# Editing a minibinder against RimM

The surface to be covered on ribosome maturation factor RimM from Cytophagia is built largely of loops, flanked by stretches of strand and helix. It mixes exposed aromatic and aliphatic side chains with acidic ones. The starting binder, 63 residues long, lays an extended N-terminal loop and two helices across it.

Target sequence: MAVTEYFELGTLSKPHGIKGAFHVYLDVDDPEEYEDLDAVFLQLGNEMVPYFITDLQIRSNLNLLSLEGIETLDAAKELVGVKLFLPVSMLPKLKDNQFYYHEIVGYQVIDKHHGPLGTVKEVYSTGAQDVLVMNYQSKEVLIPLMDAIIPKVDKKNQVIHSVLPDGLLEVYLDDAN

Starting binder: MPRKFKFPESLEEEIMALGDIIYFFEQKLKKEKDPKLQKKIQKLMKVFSNFGEKLEKEYEKEQ

Predicted starting complex, target first:
């Protein structure tokens, strides 16, 4: 319990009405997956504070939220802009050919030609194309996240199967590195 | 919401993605002042350029 990881669900956008309700922005792919949500964490300063949800309306062009204990316009105004979080355990399950970027951190990279290599440090986004950052022999090797280079991600065994471009590893293992 | 990755659906998409990576390194090269890092970036661009030629040959076979 003391070490709980959270993901950002959204933000309280503005008050709705006079009884403490909010317009809420939900930063998720499918807002309807959360229509039965009964609690949410508010980031208040450095703390994650749980609130029970008394009403959540998911609509095509807006979402409305009411929280237990927030029952006046003045109380709602004090919380506008606060970010909403859920525990990572509530993330949607993905198909076998998809993964969350954070979920593959620590996976072993096994290359078709080089065999076992290093482990995934992170996924880095260049804005247009994402790359896998692998820790290998004290180097941070950038590996493009594309099918020709990473034909398989094995979630069960926590393995990234790669086919690295010729010469890639040598650039990082060069003394000039 | 945490970012997700879905694998590209075609070789054409992979060729475009590789072009974006090469462009990213090209921009870094223009700003880099350390000669050792410049050489490293140039080597990476060459590695990915050669790989891109291989992918384009594969793409031509599919046409």
């Amino acid at each position: 319990m003391a070490v709980t990881e959270y993901f950002e669900l959204g933000t309280l956008s503005k008050p709705h009405g006079i009884k403490g309700a909010f317009h809420v922005y939900l930063d998720v792919d499918d807002p309807e997956e959360y229509e039965d949500l009964d609690a949410v964490f508010l980031q208040l300063g450095n703390e994650m504070v749980p609130y029970f949800i008394t009403d959540l309306q998911i609509r095509s062009n807006l979402n409305l939220l009411s929280l237990e204990g927030i029952e006046t316009l003045d109380a709602a105004k004090e919380l506008v802009g606060v970010k909403l979080f859920l525990p990572v355990s509530m993330l949607p399950k993905l198909k076998d050919n998809q993964f969350y970027y954070h979920e593959i951190v620590g996976y072993q990279v096994i290359d078709k030609h080089h065999g076992p290599l290093g482990t995934v440090k992170e996924v880095y986004s260049t804005g247009a194309q994402d790359v896998l950052v692998m820790n290998y022999q004290s180097k941070e090797v950038l590996i493009p996240l594309m099918d020709a280079i990473i034909p398989k991600v094995d979630k069960k065994n926590q393995v990234i199967h790669s086919v690295l471009p010729d010469g890639l590893l040598e650039v990082y293992l060069d003394d000039a590195n | 919401m945490p970012r997700k990755f879905k694998f590209p659906e075609s070789l054409e998409e992979e060729i475009m993605a590789l072009g974006d990576i090469i462009y990213f390194f090209e921009q870094k090269l223009k700003k880099e002042k350390d000669p050792k890092l410049q050489k490293k970036i140039q080597k990476l661009m060459k590695v990915f350029s050669n790989f891109g030629e291989k992918l384009e040959k594969e793409y031509e076979k599919e046409q």

All structures and outcomes here are computed predictions, not measurements. Each variant is compared with the reference, the best design so far, and its edits carry forward only if it becomes the new reference.

## Valine 47 to asparagine

Binder Val47, in helix 2, rests against target Gly167 and Leu168. Relative to the reference, asparagine is predicted to make this a much poorer binder. The variant cannot be placed on the target with confidence. A plausible reason is that a short polar amide sheds water to enter this nonpolar patch and finds no compensating hydrogen bond.

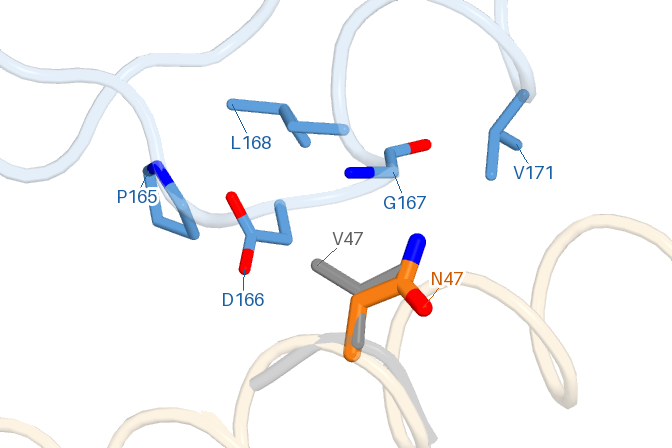
Valine 47 (gray, old) to asparagine (orange, new), overlaid on the reference pose, with target Gly167, Leu168 and Val171 in blue. The close-ups each come from a single predicted structure, whose polar contacts are dashed; the description keeps to bonds found in a majority of the models.

## Methionine 1 to lysine, lysine 40 to histidine, lysine 54 to methionine

Binder Met1 touches target Phe7, Asp27, Val28, Leu91 and Pro92 and pairs backbones with Glu8. In helix 2, Lys40 meets target Tyr172, while Lys54 has no steady partner. Together, the edits probably make no difference to predicted binding. Lys1 trades methionine's contacts for a salt bridge to target Asp27, His40 adds target Val171 and a hydrogen bond to Asp175, and Met54 stays unengaged. Gains and losses may cancel.

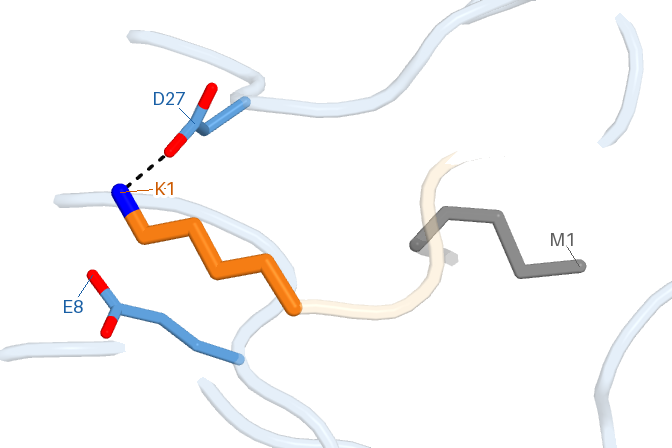
Methionine 1 to lysine, with the old binder overlaid on the new pose, beside target Glu8 and Asp27.

## Methionine 1 to phenylalanine, lysine 6 to threonine, lysine 43 to valine

Binder Met1 lies among target Phe7, Val28 and Leu91, nearby Lys6 touches target Gln98, and Lys43 in helix 2 touches target Val171. Predicted affinity after these edits: reduced. Thr6 and Val43 keep their partners, but Phe1 sits against target Asp27, Val28 and Asp29 without the Glu8 backbone bond. A bulky ring may suit this acidic loop poorly, though no edit is isolated.

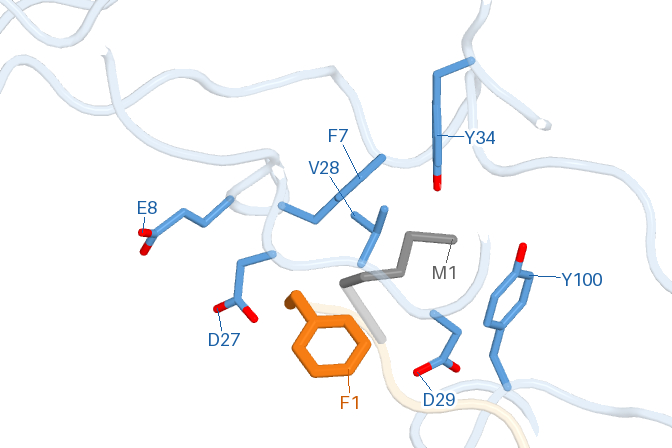
Methionine 1 to phenylalanine, near target Glu8, Asp27, Val28 and Asp29.

## Alanine 17 to glutamine, phenylalanine 25 to valine, valine 47 to tyrosine

In helix 1, binder Ala17 touches target Gln129 and Phe25 touches target Leu142; Val47 covers target Gly167 and Leu168. The edits give a far poorer predicted binder than the reference, with no reliable bound arrangement. Tyrosine may crowd the target backbone while valine leaves Leu142 uncovered, but the effects cannot be separated.

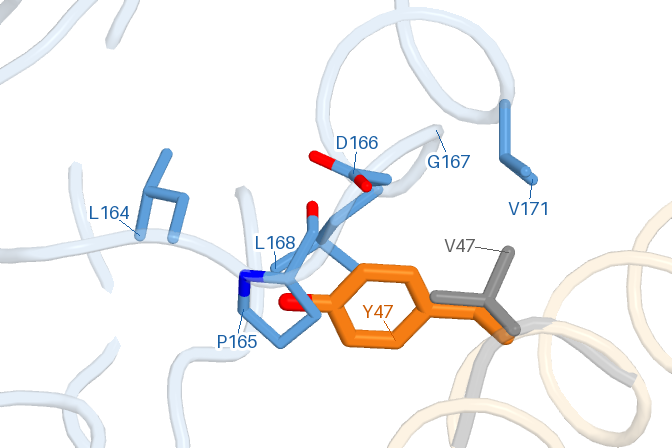
Valine 47 to tyrosine, overlaid on the reference pose, with target Pro165, Gly167, Leu168 and Val171.

## Isoleucine 21 to glutamine

Binder Ile21, in helix 1, lies against target Gln129 and Pro144. Glutamine probably leaves modelled binding as it is. It keeps Gln129 but loses Pro144, and the binder's Pro8, Ala17 and Asp20 also lose contacts. The position apparently tolerates a polar side chain, perhaps because its remaining partner is polar too.

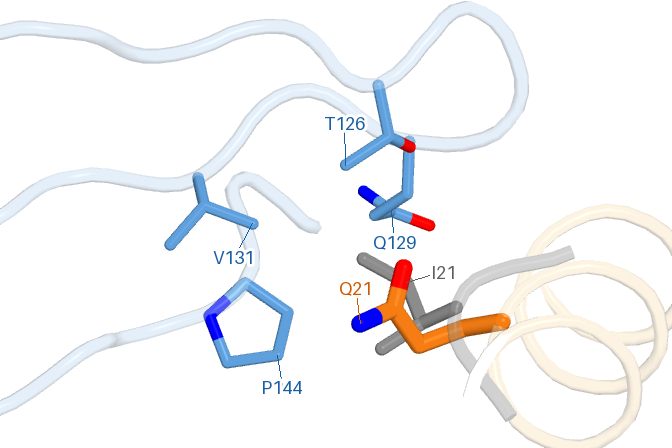
Isoleucine 21 to glutamine, near target Gln129, Val131 and Pro144.

## Arginine 3 to glutamate, proline 8 to lysine, valine 47 to arginine

In the binder's loop, Arg3 pairs backbones with target Tyr101 and Pro8 touches target Met146; Val47 sits on target Gly167 and Leu168. Expected affinity after these edits: about unchanged. Glu3 keeps the pairing, and Lys8 makes a backbone hydrogen bond to target Asp147. Arg47 keeps valine's partners, adds target Val171 and hydrogen-bonds to the Gly167 backbone. Unlike asparagine, arginine may be long enough to cover the patch with hydrocarbon while satisfying its polar tip.

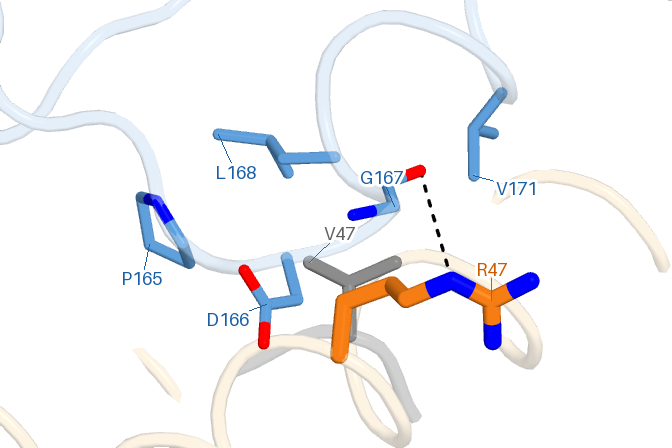
Valine 47 to arginine, beside target Gly167, Leu168 and Val171.

## Leucine 44 to phenylalanine

Binder Leu44, in helix 2, nestles against target Val171 and Tyr172. Relative to the reference, phenylalanine makes a poorer binder in the prediction. The ring keeps Tyr172 and reaches target Leu142 and Leu168, but leaves Val171. Since the new neighbours bring no benefit, shape may matter more here than hydrophobic area.

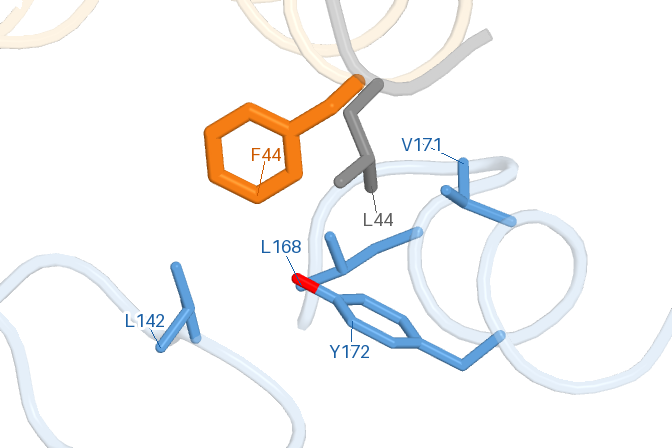
Leucine 44 to phenylalanine, among target Leu142, Leu168, Val171 and Tyr172.

## Arginine 3 to threonine, alanine 17 to glycine, phenylalanine 51 to tyrosine

Binder Arg3 pairs with target Tyr101, Ala17 meets target Gln129, and Phe51 in helix 2 covers target Ala148, Ile149 and Pro165. These edits probably impair predicted binding severely. Thr3 keeps its pairing, Gly17 only grazes Gln129, and Tyr51 loses Ala148. Glycine may loosen helix 1, the tyrosine hydroxyl may sit badly among nonpolar groups, and losing arginine may also contribute.

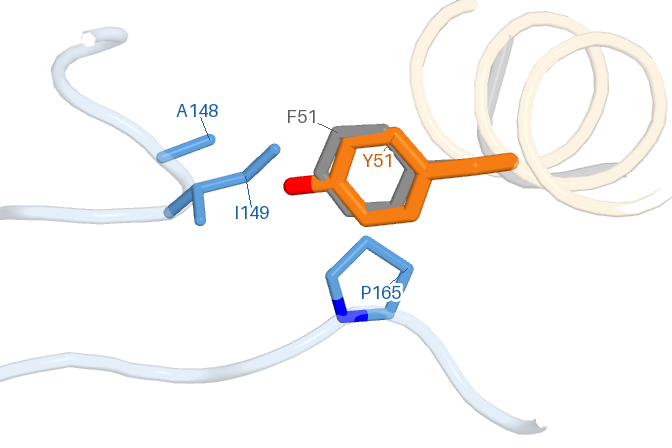
Phenylalanine 51 to tyrosine, with target Ala148, Ile149 and Pro165.

## Methionine 1 to glycine

At the binder's tip, Met1 contacts target Phe7, Asp27, Val28, Leu91 and Pro92, with a backbone bond to Glu8. Predicted affinity after this edit: improved. The variant becomes the reference.

Gly1 bonds to the backbones of both Glu8 and Asp27. Binder Lys4 exchanges its salt bridge with target Asp29 for a backbone hydrogen bond and gains salt bridges to target Asp30 and Glu33. Removing the side chain likely lets the main chain settle against the acidic loop.

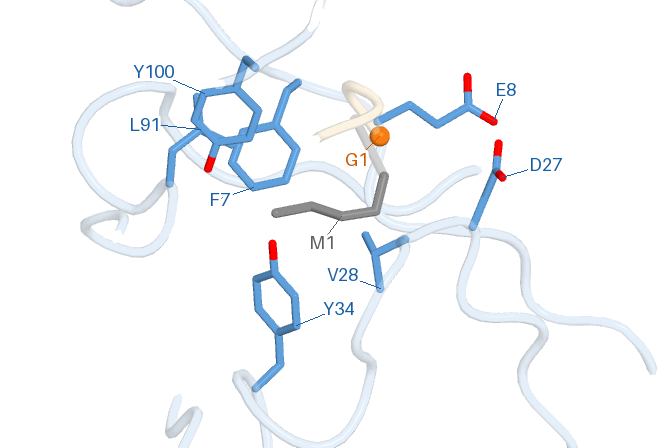
Methionine 1 to glycine, near target Phe7, Glu8, Asp27 and Val28.

## Glutamate 9 to phenylalanine, leucine 18 to asparagine, phenylalanine 24 to leucine

Glu9, in the binder's loop, brushes target Asn97. In helix 1, Leu18 contacts target Met146, and Phe24 contacts target Tyr124 and Thr126. Against the reference, the edits are expected to make a poorer binder. Phe9 engages target Asp147, but Asn18 scarcely reaches Met146, and Leu24 leaves its former partners. Thinner hydrophobic packing along helix 1 is a likely cause, though no single edit can be blamed.

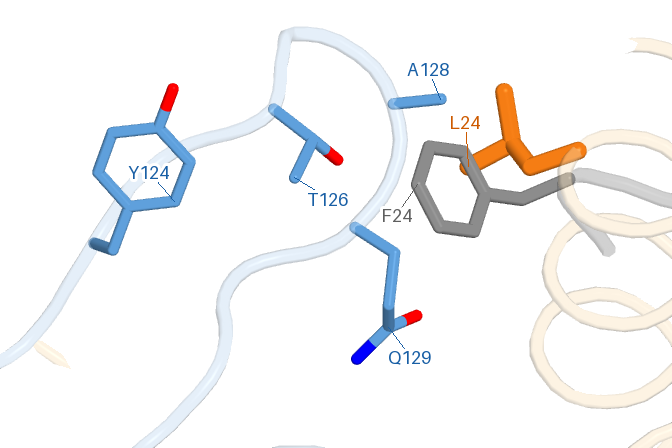
Phenylalanine 24 to leucine, with target Tyr124, Thr126, Ala128 and Gln129.

## Lysine 4 to isoleucine

Binder Lys4 touches target Asp29 and Tyr100 and forms salt bridges with Asp30 and Glu33. Isoleucine probably makes no difference to computed binding. It gives up the polar bonds and lies against target Asp29, Leu94 and Tyr100. Exposed salt bridges are often worth little, so nonpolar contact may replace them evenly.

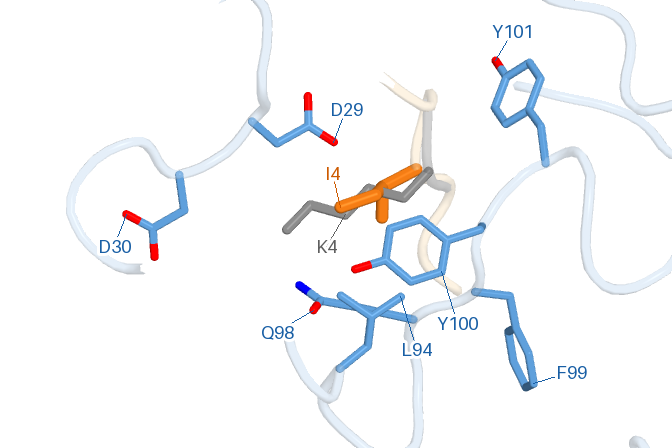
Lysine 4 to isoleucine, near target Asp29, Asp30, Leu94 and Tyr100.

## Arginine 3 to asparagine

In this reference, binder Arg3 lies against target Tyr101, with a further hydrogen bond to it besides their backbone pairing. Modelled affinity after this edit: greatly reduced. Asn3 retains the pairing and packing but not the extra bond. Binder Lys4 loses target Glu33, and binder Phe5 loses target Ile104 and Val123, suggesting a disturbance that spreads along the loop.

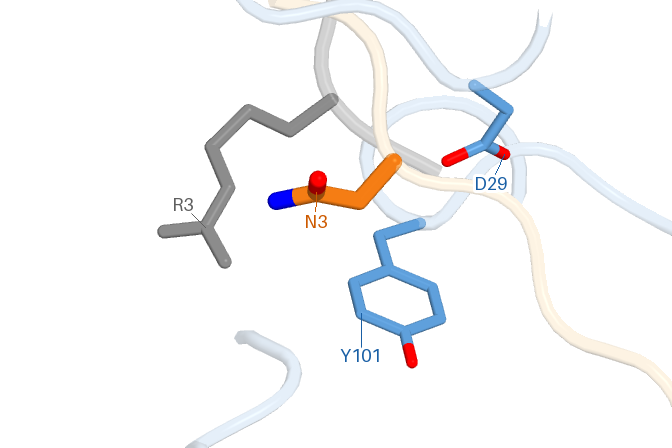
Arginine 3 to asparagine, beside target Asp29 and Tyr101.

## Arginine 3 to asparagine, lysine 4 to isoleucine, phenylalanine 5 to valine

Binder Arg3 holds target Tyr101, and Lys4 faces the target's acidic loop. Phe5 pairs backbones with target Phe99 and also contacts Tyr100, Tyr101, Ile104, Val123 and Leu145. Relative to the reference, the combination makes a better predicted binder. It becomes the reference, retaining Gly1.

Asn3 and Val5 keep their backbone pairings. Ile4 rests on target Leu94 and Tyr100, and Val5 on target Phe99, Tyr101 and Leu145. Binder Lys6 gains a backbone hydrogen bond to target Asp130, and Pro8 reaches target Gln129. Alone, Asn3 is very costly and Ile4 neutral, so the smaller Val5 may let the loop reseat in a way that suits them. Valine is not tested alone, and the gain belongs to the combination.

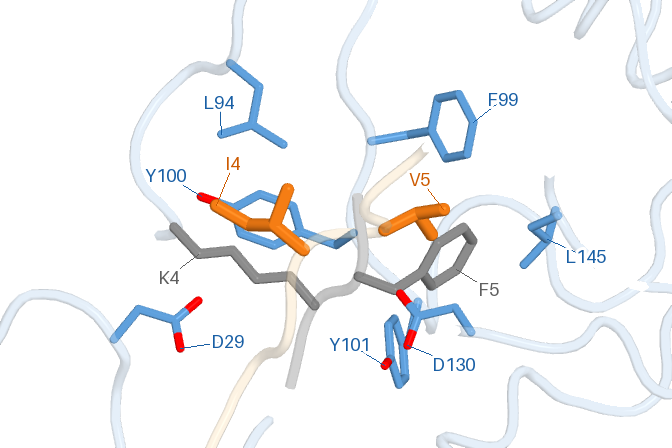
Phenylalanine 5 to valine and lysine 4 to isoleucine, with target Leu94, Phe99, Tyr100, Tyr101 and Leu145.

## Phenylalanine 7 to isoleucine

The binder's Phe7 reaches from the loop to target Phe99, Leu145, Met146, Asp147 and Ile150. Isoleucine probably impairs modelled binding. Of those partners it keeps only Phe99 and Met146. The ring seems necessary to span this site, and a new backbone bond from binder Pro8 to target Asp147 does not compensate.

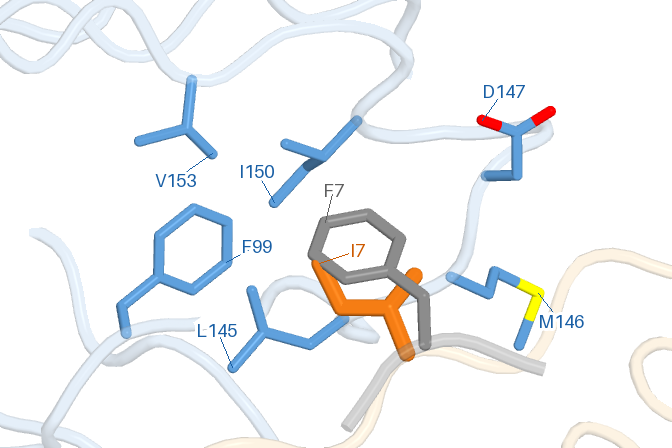
Phenylalanine 7 to isoleucine, among target Phe99, Leu145, Met146 and Ile150.

## Glutamate 14 to methionine, alanine 17 to arginine, phenylalanine 24 to tryptophan

In helix 1, binder Glu14 hydrogen-bonds to the backbones of target Asp147 and Ala148, close to Asp147's like charge. Ala17 touches target Gln129, and Phe24 covers target Tyr124 and Thr126. Computed affinity after these edits: essentially unchanged. Met14 stays in contact but loses the hydrogen bonds along with the repulsion, perhaps an even trade. Arg17 hydrogen-bonds to target Ala128 and Gln129, and Trp24 adds target Leu142, without net benefit.

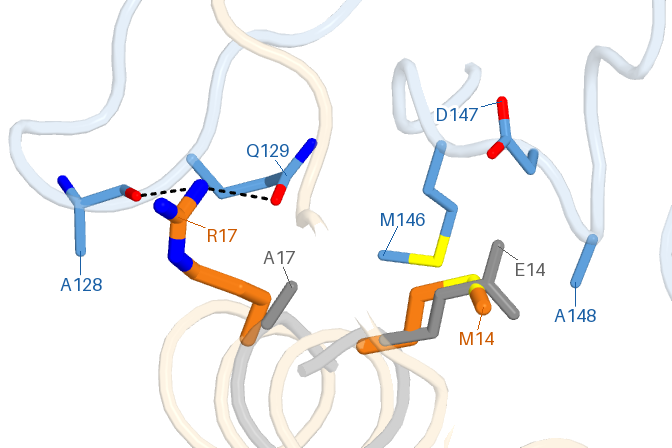
Glutamate 14 to methionine and alanine 17 to arginine, near target Ala128, Gln129, Met146 and Asp147.

## Glutamate 9 to lysine, alanine 17 to arginine, phenylalanine 24 to tryptophan

Binder Glu9 has no lasting partner, Ala17 meets target Gln129, and Phe24 lies on target Tyr124 and Thr126. The edits are predicted to make a binder equivalent to the reference. Lys9 stays free, Arg17 touches Gln129 without hydrogen bonds, and Trp24 again adds target Leu142. Both helix positions appear to have room for these larger residues.

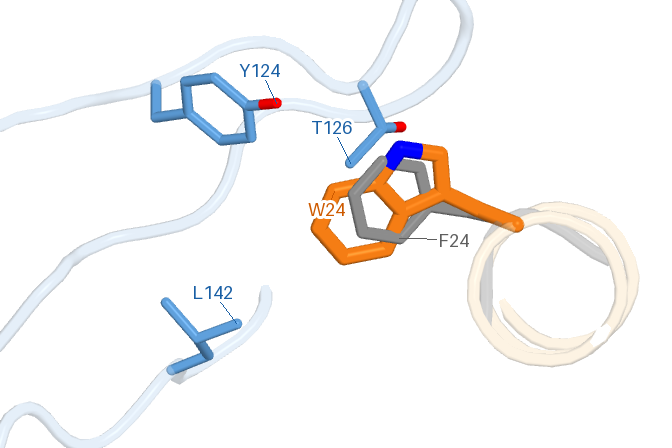
Phenylalanine 24 to tryptophan, with target Tyr124, Thr126 and Leu142.

## Proline 8 to glutamine, leucine 18 to isoleucine, leucine 55 to tyrosine

Binder Pro8 touches target Gln129 and Met146, Leu18 also touches Met146, and Leu55 in helix 2 meets target Ala148. The edits probably weaken predicted binding greatly. Yet each position keeps its partners, with Gln8 now hydrogen-bonding to Gln129, so the contacts do not explain the loss. A looser loop or poorer helix packing is possible.

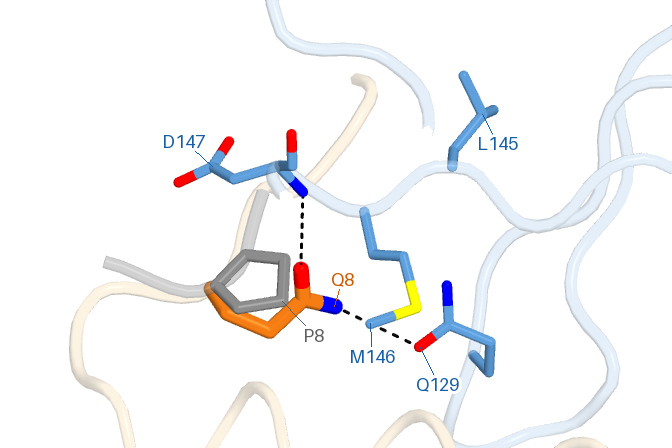
Proline 8 to glutamine, near target Gln129, Met146 and Asp147.

## Phenylalanine 25 to tyrosine

Binder Phe25, in helix 1, leans on target Leu142. Expected affinity after this edit: about unchanged. Tyr25 only skims target Leu142 and Tyr172, suggesting that close packing here is dispensable, at least while a ring remains.

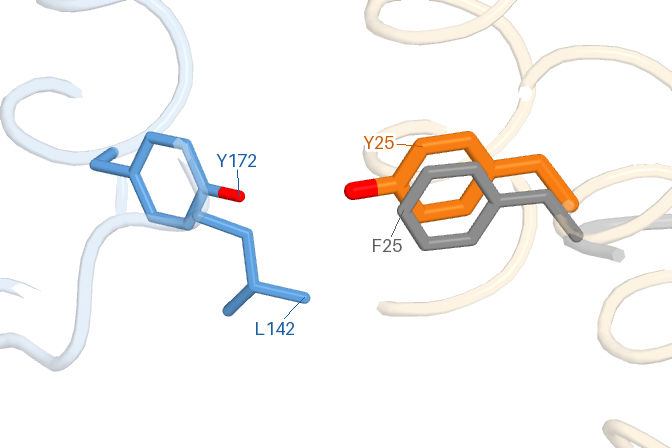
Phenylalanine 25 to tyrosine, beside target Leu142 and Tyr172.

## What this target wants from a binder

The best predicted design carries methionine 1 to glycine, arginine 3 to asparagine, lysine 4 to isoleucine and phenylalanine 5 to valine.

Final binder: GPNIVKFPESLEEEIMALGDIIYFFEQKLKKEKDPKLQKKIQKLMKVFSNFGEKLEKEYEKEQ

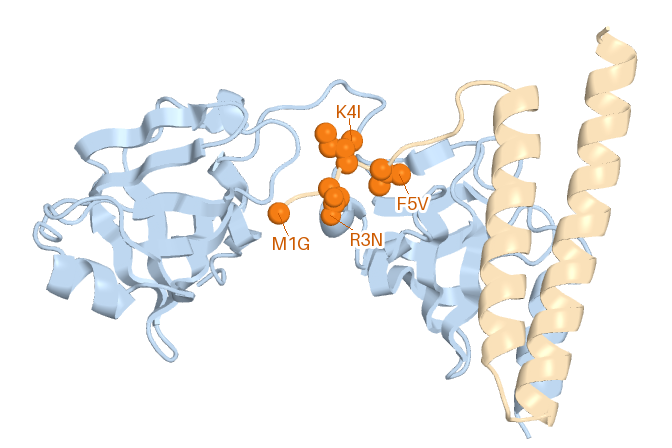
The final complex, with the target pale blue, the binder pale orange and side chains that differ from the start as orange spheres.

The predictions favor an N-terminal loop whose backbone bonds to target Glu8, Asp27, Phe99 and Tyr101. On the binder, they favor glycine at position 1, Asn3, Ile4 and Val5 as a set, and an aromatic ring at 7 reaching target Leu145 and Ile150.

On helix 2, they favor leucine at 44 and valine at 47 against target Leu168, Val171 and Tyr172, although arginine at 47 is tolerated in combination. Grouped edits suggest, less firmly, keeping binder Pro8, Leu18, Phe51, Leu55 and a large aromatic at 24. Binder position 21 accepts glutamine, and 25 accepts tyrosine.

The edits the predictions most clearly warn against are asparagine at binder position 47, phenylalanine at 44, isoleucine at 7, and asparagine at 3 without its accompanying loop edits.